Mutating an antibody Fv against a GCN5-related N-acetyltransferase

Target, a GCN5-related N-acetyltransferase from Eubacteriales: MGTITYGRTLTVADYNRLRRAVGWDKIRKRQAQAGLAHSALVVAARDAEQTVGMARLVTDYGYVAYIADVVVSPEYQGRGIAKAMLGMILQHIKDQLEDGEQVMVFLLAAKGREAFYRPFGFLDRPNDTYGAGMSMWLKK

Starting Fv, numbered sequentially along each chain: VH: QVQLQESGAGLVKPSETLSLTCGVAGGSSGIYAISWIRQPPGKGLEWIGEIKTRGGRFYNPSLKSRVTISVDTSKSQFSLKLSSVTAADTAVYYCARSDLKRVQNFYFQYWGQGTLVTVSS VL: DIQMTQSPSILSASVGDRVTITCRASQSIRSYLAWYQQKPGKAPTLVIYDASTLQSGVPSRFSGTESGTEFTLTISSLQPDDFATYYCQQVDSFTLTFGQGTKLEIK

In silico complex, binder last:
């Protein structure tokens, strides 16, 4: 039962290990390295030497912000780690704003994880006002 | 080659605002961070905060209520403001650059020469 | 915040000596540690990053090692240019912190 700490460093090896731990595909090294290097913020959760969770923020610091790769290792789930990482990202976004400004923050929840995000204020789409979110895997 | 140069008033009265600028010359125009670090005479180094060239600020929690770091990208010029200064804020102030091309490289490879700011009535 | 504690505070040595400087982190920082050298009146310069990787242009007599939360800077054969103050720095947390410094003086 170690204390969980949070930092801003994350290796490609840990990134892909965490993705695999929750059943997601590895990302090719070049793309993972580019994504981690160009993220506006990377949050890593640590139990001593072991990285046990991650989340990352993609934004141009304009009015739109995307949260990606929210993962907590299965044996560490249910301990509030994802909540802490998301809170840090949301606070970072808020800290960049001036009075009266707002940012649309969005994400693509893993199937079955939608209820986790609603208490933060995320709204499901489609809804009475807006249509569905849309995505595709584009291949060369 | 990257070159950093701090400038600003070397003497500030108590309760006023310390204001410095860091000019950045050379190197690529890619994404990097500029940090401000200070060193009281005869003492160690304290990280004040950072800003990335395209935005994104982080401040040392011990100073966060008094610090503003900003960038004017048209001039490649970074600014530090520290409000409500006291004698404890007397220090050499450095700007330093972190190259963010590599994952997790927040080390300071490039430093300005430093400028002494004295807080005295 | 992660506290970085250096020892010794002052180290006296002669040219040619092998010296070690130690830095201990208050919690795990993995390998995310740098060593800087600072001469009087000058800005710090990066010596080692990622705990053990020499910065370009740094002589091979400098080396860094780690064990748990303890990090060591070693200079295998001191040269006159090496007398300076050395700082460790962790870069794992959001708040970057330095050790208090070790002054390496001529004996």
């Amino acid at each position: 039962m170690g204390t969980i700490t949070y930092g801003r460093t994350l290796t490609v090896a840990d990134y892909n290990r965490l993705r695999r731990a929750v059943g997601w595909d590895k990302i090719r090294k070049r793309q993972a390295q580019a994504g981690l290097a160009h993220s506006a913020l990377v949050v890593a959760a640590r139990d001593a030497e072991q990285t046990v969770g991650m989340a990352r923020l993609v934004t141009d610091y304009g009015y739109v912000a995307y949260i990606a790769d929210v993962v907590v290792s299965p044996e560490y789930q249910g301990r509030g780690i994802a909540k802490a990482m998301l809170g840090m990202i949301l606070q970072h976004i808020k800290d960049q704003l001036e009075d009266g400004e707002q940012v649309m923050v969005f994400l693509l929840a893993a199937k079955g994880r939608e209820a986790f995000y609603r208490p933060f204020g995320f709204l499901d789409r489609p809804n009475d006002t807006y249509g569905a979110g849309m995505s595709m895997w584009l291949k060369k | 080659q990257v070159q950093l140069q701090e400038s600003g008033a070397g003497l500030v009265k108590p309760s006023e605002t310390l204001s410095l600028t860091c000019g950045v010359a050379g190197g690529s125009s890619g994404i990097y961070a500029i940090s401000w670090i200070r060193q009281p005479p005869g003492k160690g180094l304290e990280w004040i905060g950072e800003i990335k060239t395209r935005g994104g600020r982080f401040y040392n929690p011990s100073l966060k209520s008094r610090v503003t770091i900003s960038v004017d990208t048209s001039k490649s010029q970074f600014s530090l403001k520290l409000s409500s200064v006291t004698a404890a804020d007397t220090a050499v102030y450095y700007c330093a650059r972190s190259d963010l091309k590599r994952v997790q490289n927040f080390y300071f490879q490039y430093w300005g020469q430093g400028t002494l700011v004295t807080v005295s009535s | 915040d992660i506290q970085m504690t250096q020892s010794p505070s002052i180290l006296s040595a002669s040219v040619g000596d092998r010296v070690t400087i130690t830095c201990r982190a208050s919690q795990s920082i993995r390998s995310y540690l740098a060593w800087y050298q600072q001469k009087p009146g000058k800005a710090p310069t990066l010596v080692i990053y990622d705990a053990s990787t020499l910065q370009s242009g740094v002589p091979s007599r400098f080396s860094g090692t780690e064990s748990g939360t303890e990090f060591t800077l070693t200079i295998s054969s001191l040269q006159p240019d090496d007398f300076a103050t050395y700082y460790c720095q962790q870069v794992d947390s959001f708040t970057l912190t330095f050790g208090q410094g070790t002054k390496l003086e001529i004996k």

Every structure and binding outcome described here was computed, and none was measured.

Step 1. Heavy-chain Phe58Val with light-chain Arg30Ser/Asp92Val rendered the modelled binder stickier toward the target. Phe58 had rested against target Leu41 and His92, whereas valine only grazed Arg8 and His92. Ser30 gave up a salt bridge to target Asp14 and a hydrogen bond to Thr51, but removed a positive charge beside Arg46. Val92 lost aspartate's bonds to target Thr9 and Arg46 while keeping the backbone hydrogen bond to Arg8. Relief of repulsion may have outweighed these losses, though no mutation was isolated. This variant became the parent sequence.

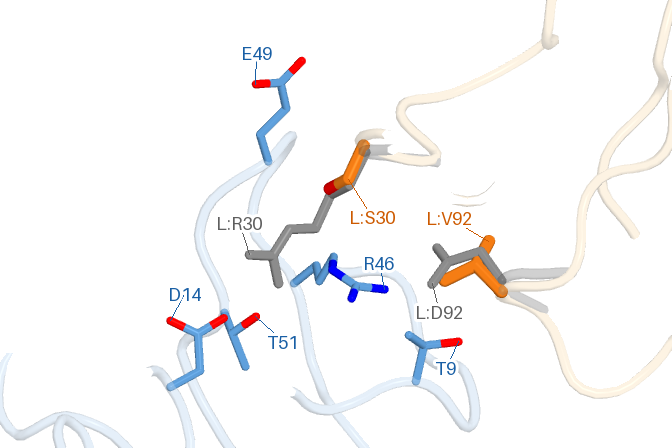
Light-chain Arg30Ser/Asp92Val near target Thr9, Asp14 and Arg46, with old side chains gray, new ones orange and target residues blue. Dashes in these pictures mark polar contacts in a single prediction; the text goes by what most predictions agree on, which may be fewer bonds.

Step 2. Against the parent sequence, the heavy-chain Glu50Trp/Gly56Val variant lost heavily on predicted affinity. Glu50 had formed a salt bridge with target Arg8, and Gly56 had skimmed target Tyr61 and Gln96. The variant could not be placed reliably on the target, so lost charge pairing and crowding were only plausible causes. Both mutations were dropped.

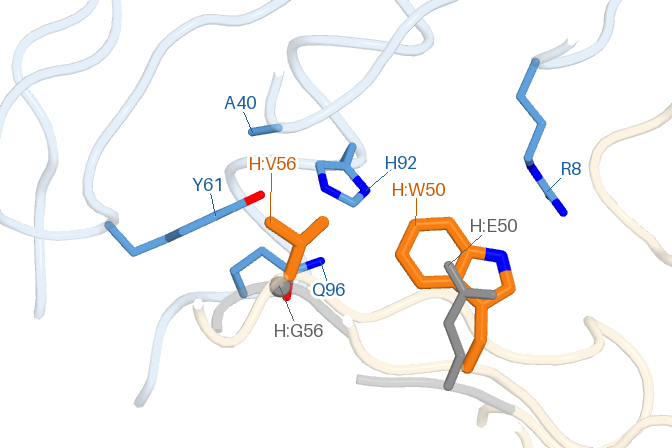
Heavy-chain Glu50Trp/Gly56Val with target Arg8, Tyr61 and Gln96.

Step 3. Introducing heavy-chain Gln104Leu with light-chain Ser28Asp/Tyr32Gln gave a steep decline in computed binding. Position 104 moved from light contact around target Thr9 to packing against Leu36 and Ala37, while heavy-chain Val103 lost its hold on Leu36. Asp28 gave up serine's hydrogen bond to the target Ala48 backbone and put a negative charge beside Glu49, probably a repulsive pairing. Gln32 replaced aromatic packing on target Thr9 with a hydrogen bond. Any of these could have contributed, and the parent sequence stayed.

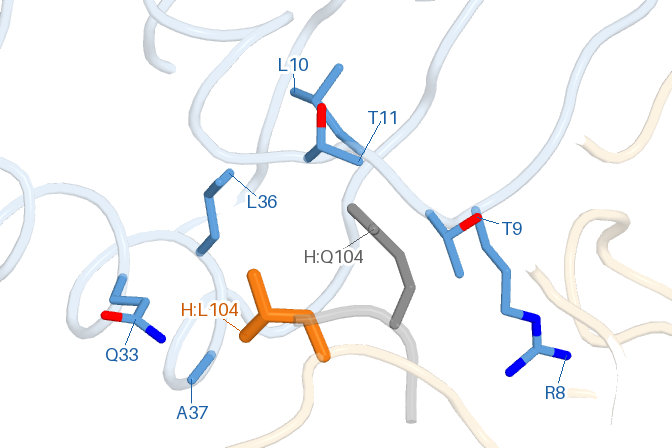
Heavy-chain Gln104Leu with target Thr9, Leu36 and Ala37.

Step 4. Heavy-chain Lys52Trp with light-chain Tyr32Thr was worth noting because it impaired predicted binding. Lys52 had hydrogen-bonded to the backbone of target Ser39 and Ala40, as suits an amine on a flexible arm, while tryptophan found no stable partner. The shorter Thr32 scarcely reached target Thr9. New heavy-chain contacts around target His38 and Ser39 apparently did not compensate, and heavy-chain Ile31 and Val103 lost packing. Neither mutation was kept.

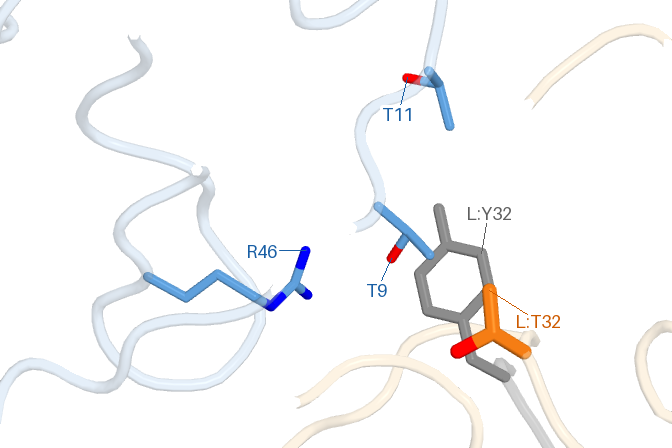
Light-chain Tyr32Thr with target Thr9, Thr11 and Arg46.

Step 5. Heavy-chain Gln104Gly/Phe106Tyr left the modelled binder about as sticky as before. Gln104 had only brushed target Arg8, Thr9 and Thr11, so removing its side chain probably cost little. Either aromatic ring at 106 lay against target Arg8. The parent sequence was retained.

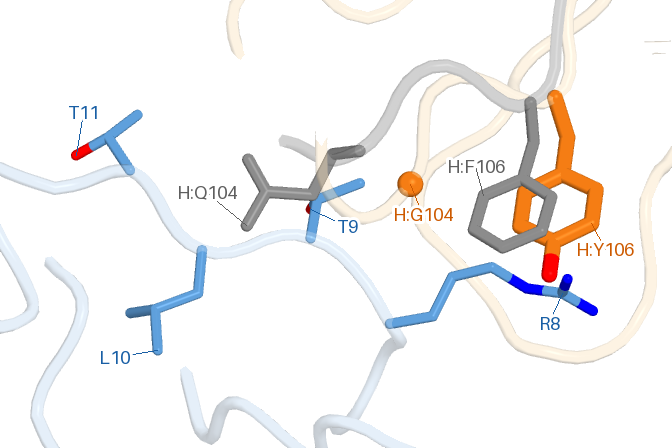
Heavy-chain Gln104Gly/Phe106Tyr with target Arg8 through Thr11.

Step 6. Against the parent sequence, the light-chain Val92Thr/Phe94Leu variant lost on predicted affinity. Thr92 added a hydrogen bond to target Thr9. Leu94 still held target Arg8 and reached Met88, but abandoned phenylalanine's contacts with Tyr6, Gly7, Leu41 and Val43. Losing that broad ring packing seemed the likelier cause. Both mutations were discarded.

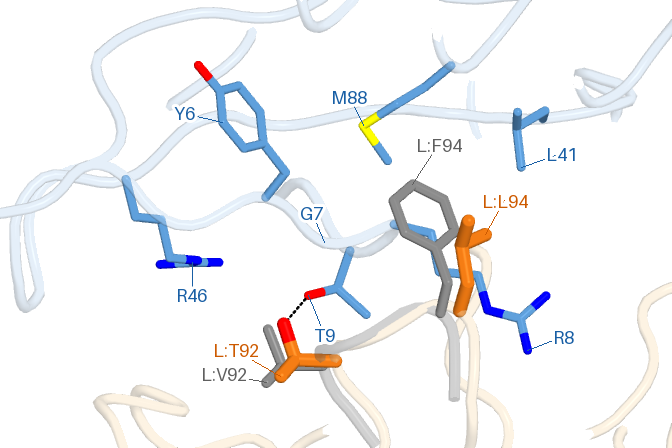
Light-chain Val92Thr/Phe94Leu with target Tyr6, Arg8, Thr9, Leu41 and Met88.

Step 7. Introducing heavy-chain Ile31Leu/Arg54Ser/Phe106Tyr gave no real shift in computed binding. Leu31 preserved the packing on target His38, and Tyr106 that on Arg8. Ser54, like arginine, only skirted target Asp60 and Tyr61. Heavy-chain Arg57 gained a hydrogen bond to target Gln96 without evident net benefit, and the parent sequence stood.

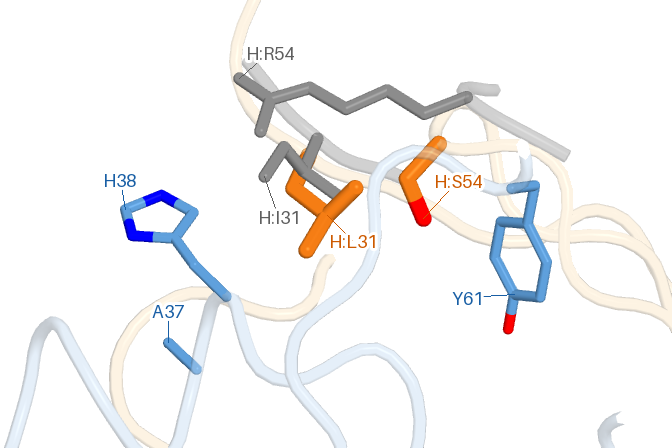
Heavy-chain Ile31Leu/Arg54Ser with target Ala37, His38 and Tyr61.

Step 8. Heavy-chain Glu50Gln/Gly55Ile was worth noting because it severely impaired predicted binding. No dependable complex emerged, and both mutations were dropped. Glutamine has glutamate's size but lacks the charge to pair with target Arg8. Together with step 2, this suggested that the salt bridge mattered, although both variants also replaced a loop glycine near target Tyr61.

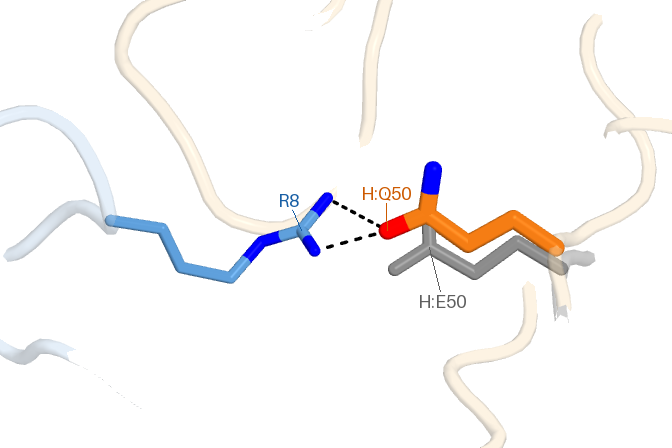
Heavy-chain Glu50Gln with target Arg8.

Step 9. Heavy-chain Arg54Ser/Val58Leu rendered the modelled binder stickier. Leu58 settled against target His92, which valine had hardly reached. Ser54 stayed peripheral, and heavy-chain Arg57 again gained its hydrogen bond to target Gln96. Since both had also appeared in the neutral step 7, leucine's longer reach was the likelier explanation. This variant became the parent sequence.

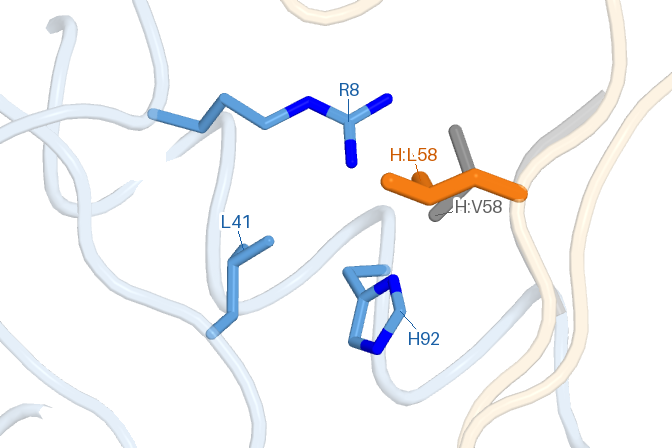
Heavy-chain Val58Leu with target Arg8, Leu41 and His92.

Step 10. Against the parent sequence, heavy-chain Gln104Gly with light-chain Val91Ile won on predicted affinity. Isoleucine's extra carbon turned a glancing contact with target Thr9 into packing. Glycine surrendered the hydrogen bonds that Gln104 made, in this parent, to the backbone of target Leu36 and Ser39, but neighboring Val103 gained contact with target Gln33. The tie in step 5 pointed toward Ile91 as the contributor, without proving it. Both mutations were carried forward.

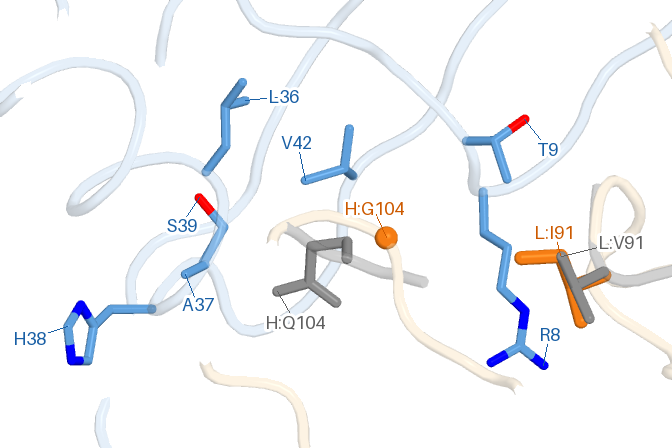
Heavy-chain Gln104Gly and light-chain Val91Ile with target Thr9, Leu36 and Ser39.

Step 11. Introducing heavy-chain Lys52Tyr with light-chain Ser93Gln gave a large decline in computed binding. Gln93 kept the backbone hydrogen bond to target Arg8. Tyr52 lost lysine's bond to the target Ala40 backbone, and heavy-chain Ile31 came away from target His38. As in step 4, an aromatic ring seemed a poor substitute for lysine. The parent sequence stayed.

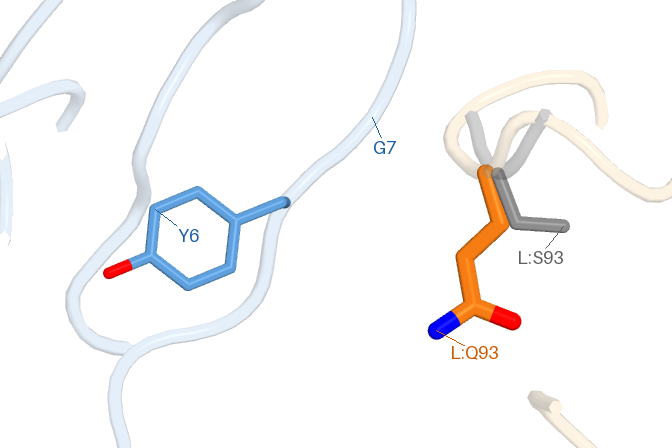
Light-chain Ser93Gln with target Tyr6 and Gly7.

Step 12. Heavy-chain Leu100Ile with light-chain Val92Ser deserved a note because it greatly impaired predicted binding. The local contacts did not explain this, since Ile100 packed against target Ala37 and Ser92 kept the backbone bond to target Arg8. Elsewhere, heavy-chain Val103 lost target Gln33, while light-chain Ser30 and Ile91 lost target Arg46 and Thr9 respectively. The replaced side chains may have helped position their neighbors. Neither mutation was kept.

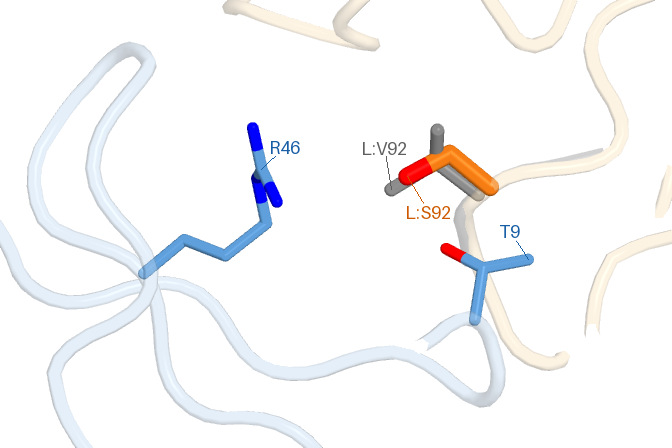
Light-chain Val92Ser with target Thr9 and Arg46.

Step 13. Heavy-chain Ile31Leu/Arg102Lys with light-chain Gln55His left the modelled binder neither clearly more nor less sticky. Leu31 met target His38 as isoleucine had, and the other two positions made no lasting target contact before or after. The parent sequence was retained.

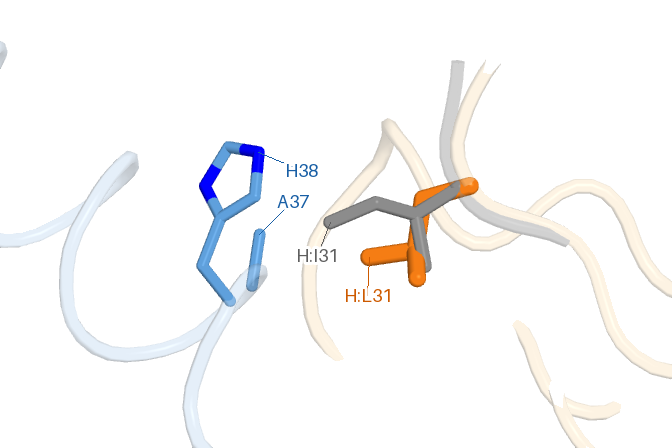
Heavy-chain Ile31Leu with target Ala37 and His38.

Step 14. Against the parent sequence, heavy-chain Leu100Tyr with light-chain Gln27Tyr lost on predicted affinity. Tyr27 lay on target Thr5 as glutamine had, and Tyr100 only grazed target Arg8 and Ala37. Light-chain Ile91 traded packing on target Thr9 for a backbone hydrogen bond, and heavy-chain Val103 lost target Gln33. The resemblance to step 12 suggested a supporting role for Leu100. Both mutations were dropped.

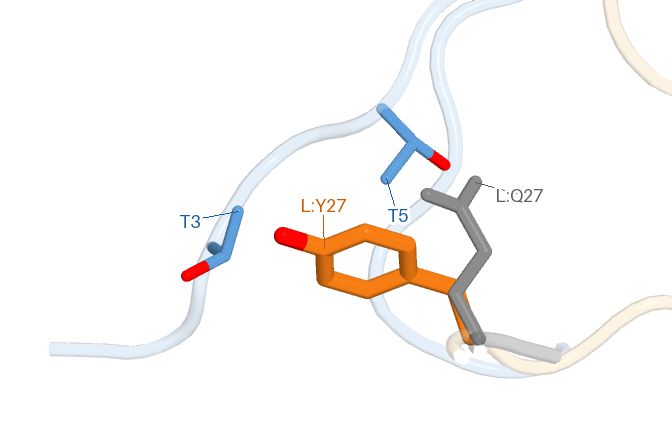
Light-chain Gln27Tyr with target Thr3 and Thr5.

The best design came from step 10 and was predicted to bind far better than the start. It carried heavy-chain Arg54Ser/Phe58Leu/Gln104Gly and light-chain Arg30Ser/Val91Ile/Asp92Val.

Final sequence: VH: QVQLQESGAGLVKPSETLSLTCGVAGGSSGIYAISWIRQPPGKGLEWIGEIKTSGGRLYNPSLKSRVTISVDTSKSQFSLKLSSVTAADTAVYYCARSDLKRVGNFYFQYWGQGTLVTVSS VL: DIQMTQSPSILSASVGDRVTITCRASQSISSYLAWYQQKPGKAPTLVIYDASTLQSGVPSRFSGTESGTEFTLTISSLQPDDFATYYCQQIVSFTLTFGQGTKLEIK

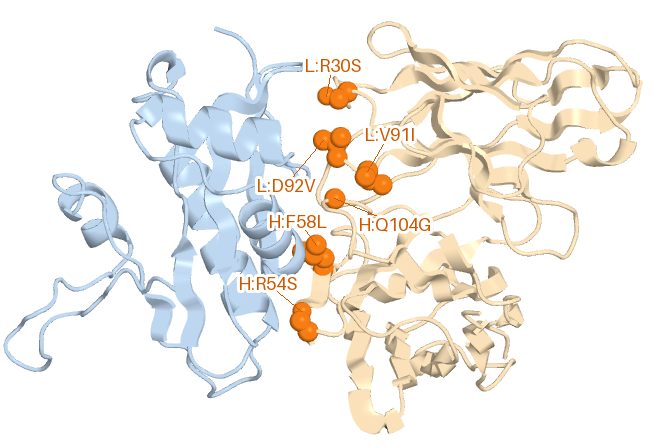
The final complex, with the target pale blue, the binder pale orange and side chains that differ from the start as orange spheres.

The predictions favored a binder that surrounded target Arg8, with an acid at heavy-chain 50, aromatic rings at heavy-chain 106 and light-chain 94, and backbone hydrogen bonds from light-chain 92 to 94. Light-chain Tyr32 and Ile91 covered target Thr9. On the heavy chain, the favored arrangement had Lys52 bonded to the target Ala40 backbone, Arg57 to Gln96 and Lys64 to Asp95. Aliphatic side chains at heavy-chain 31, 58 and 103 met target His38, His92 and the Gln33 to Ala37 helix respectively. Near target Arg46 and Glu49, small neutral hydrogen-bonding residues at light-chain 28 and 30 were preferred.

Because mutations always came in groups, these preferences remained inferences. The predictions argued against placing like charges together, removing the heavy-chain Glu50 charge or putting a ring at heavy-chain 52. They also disfavored variants that replaced heavy-chain Gly55, Gly56 or Leu100, removed the rings at light-chain 32 or 94, or made light-chain 92 polar.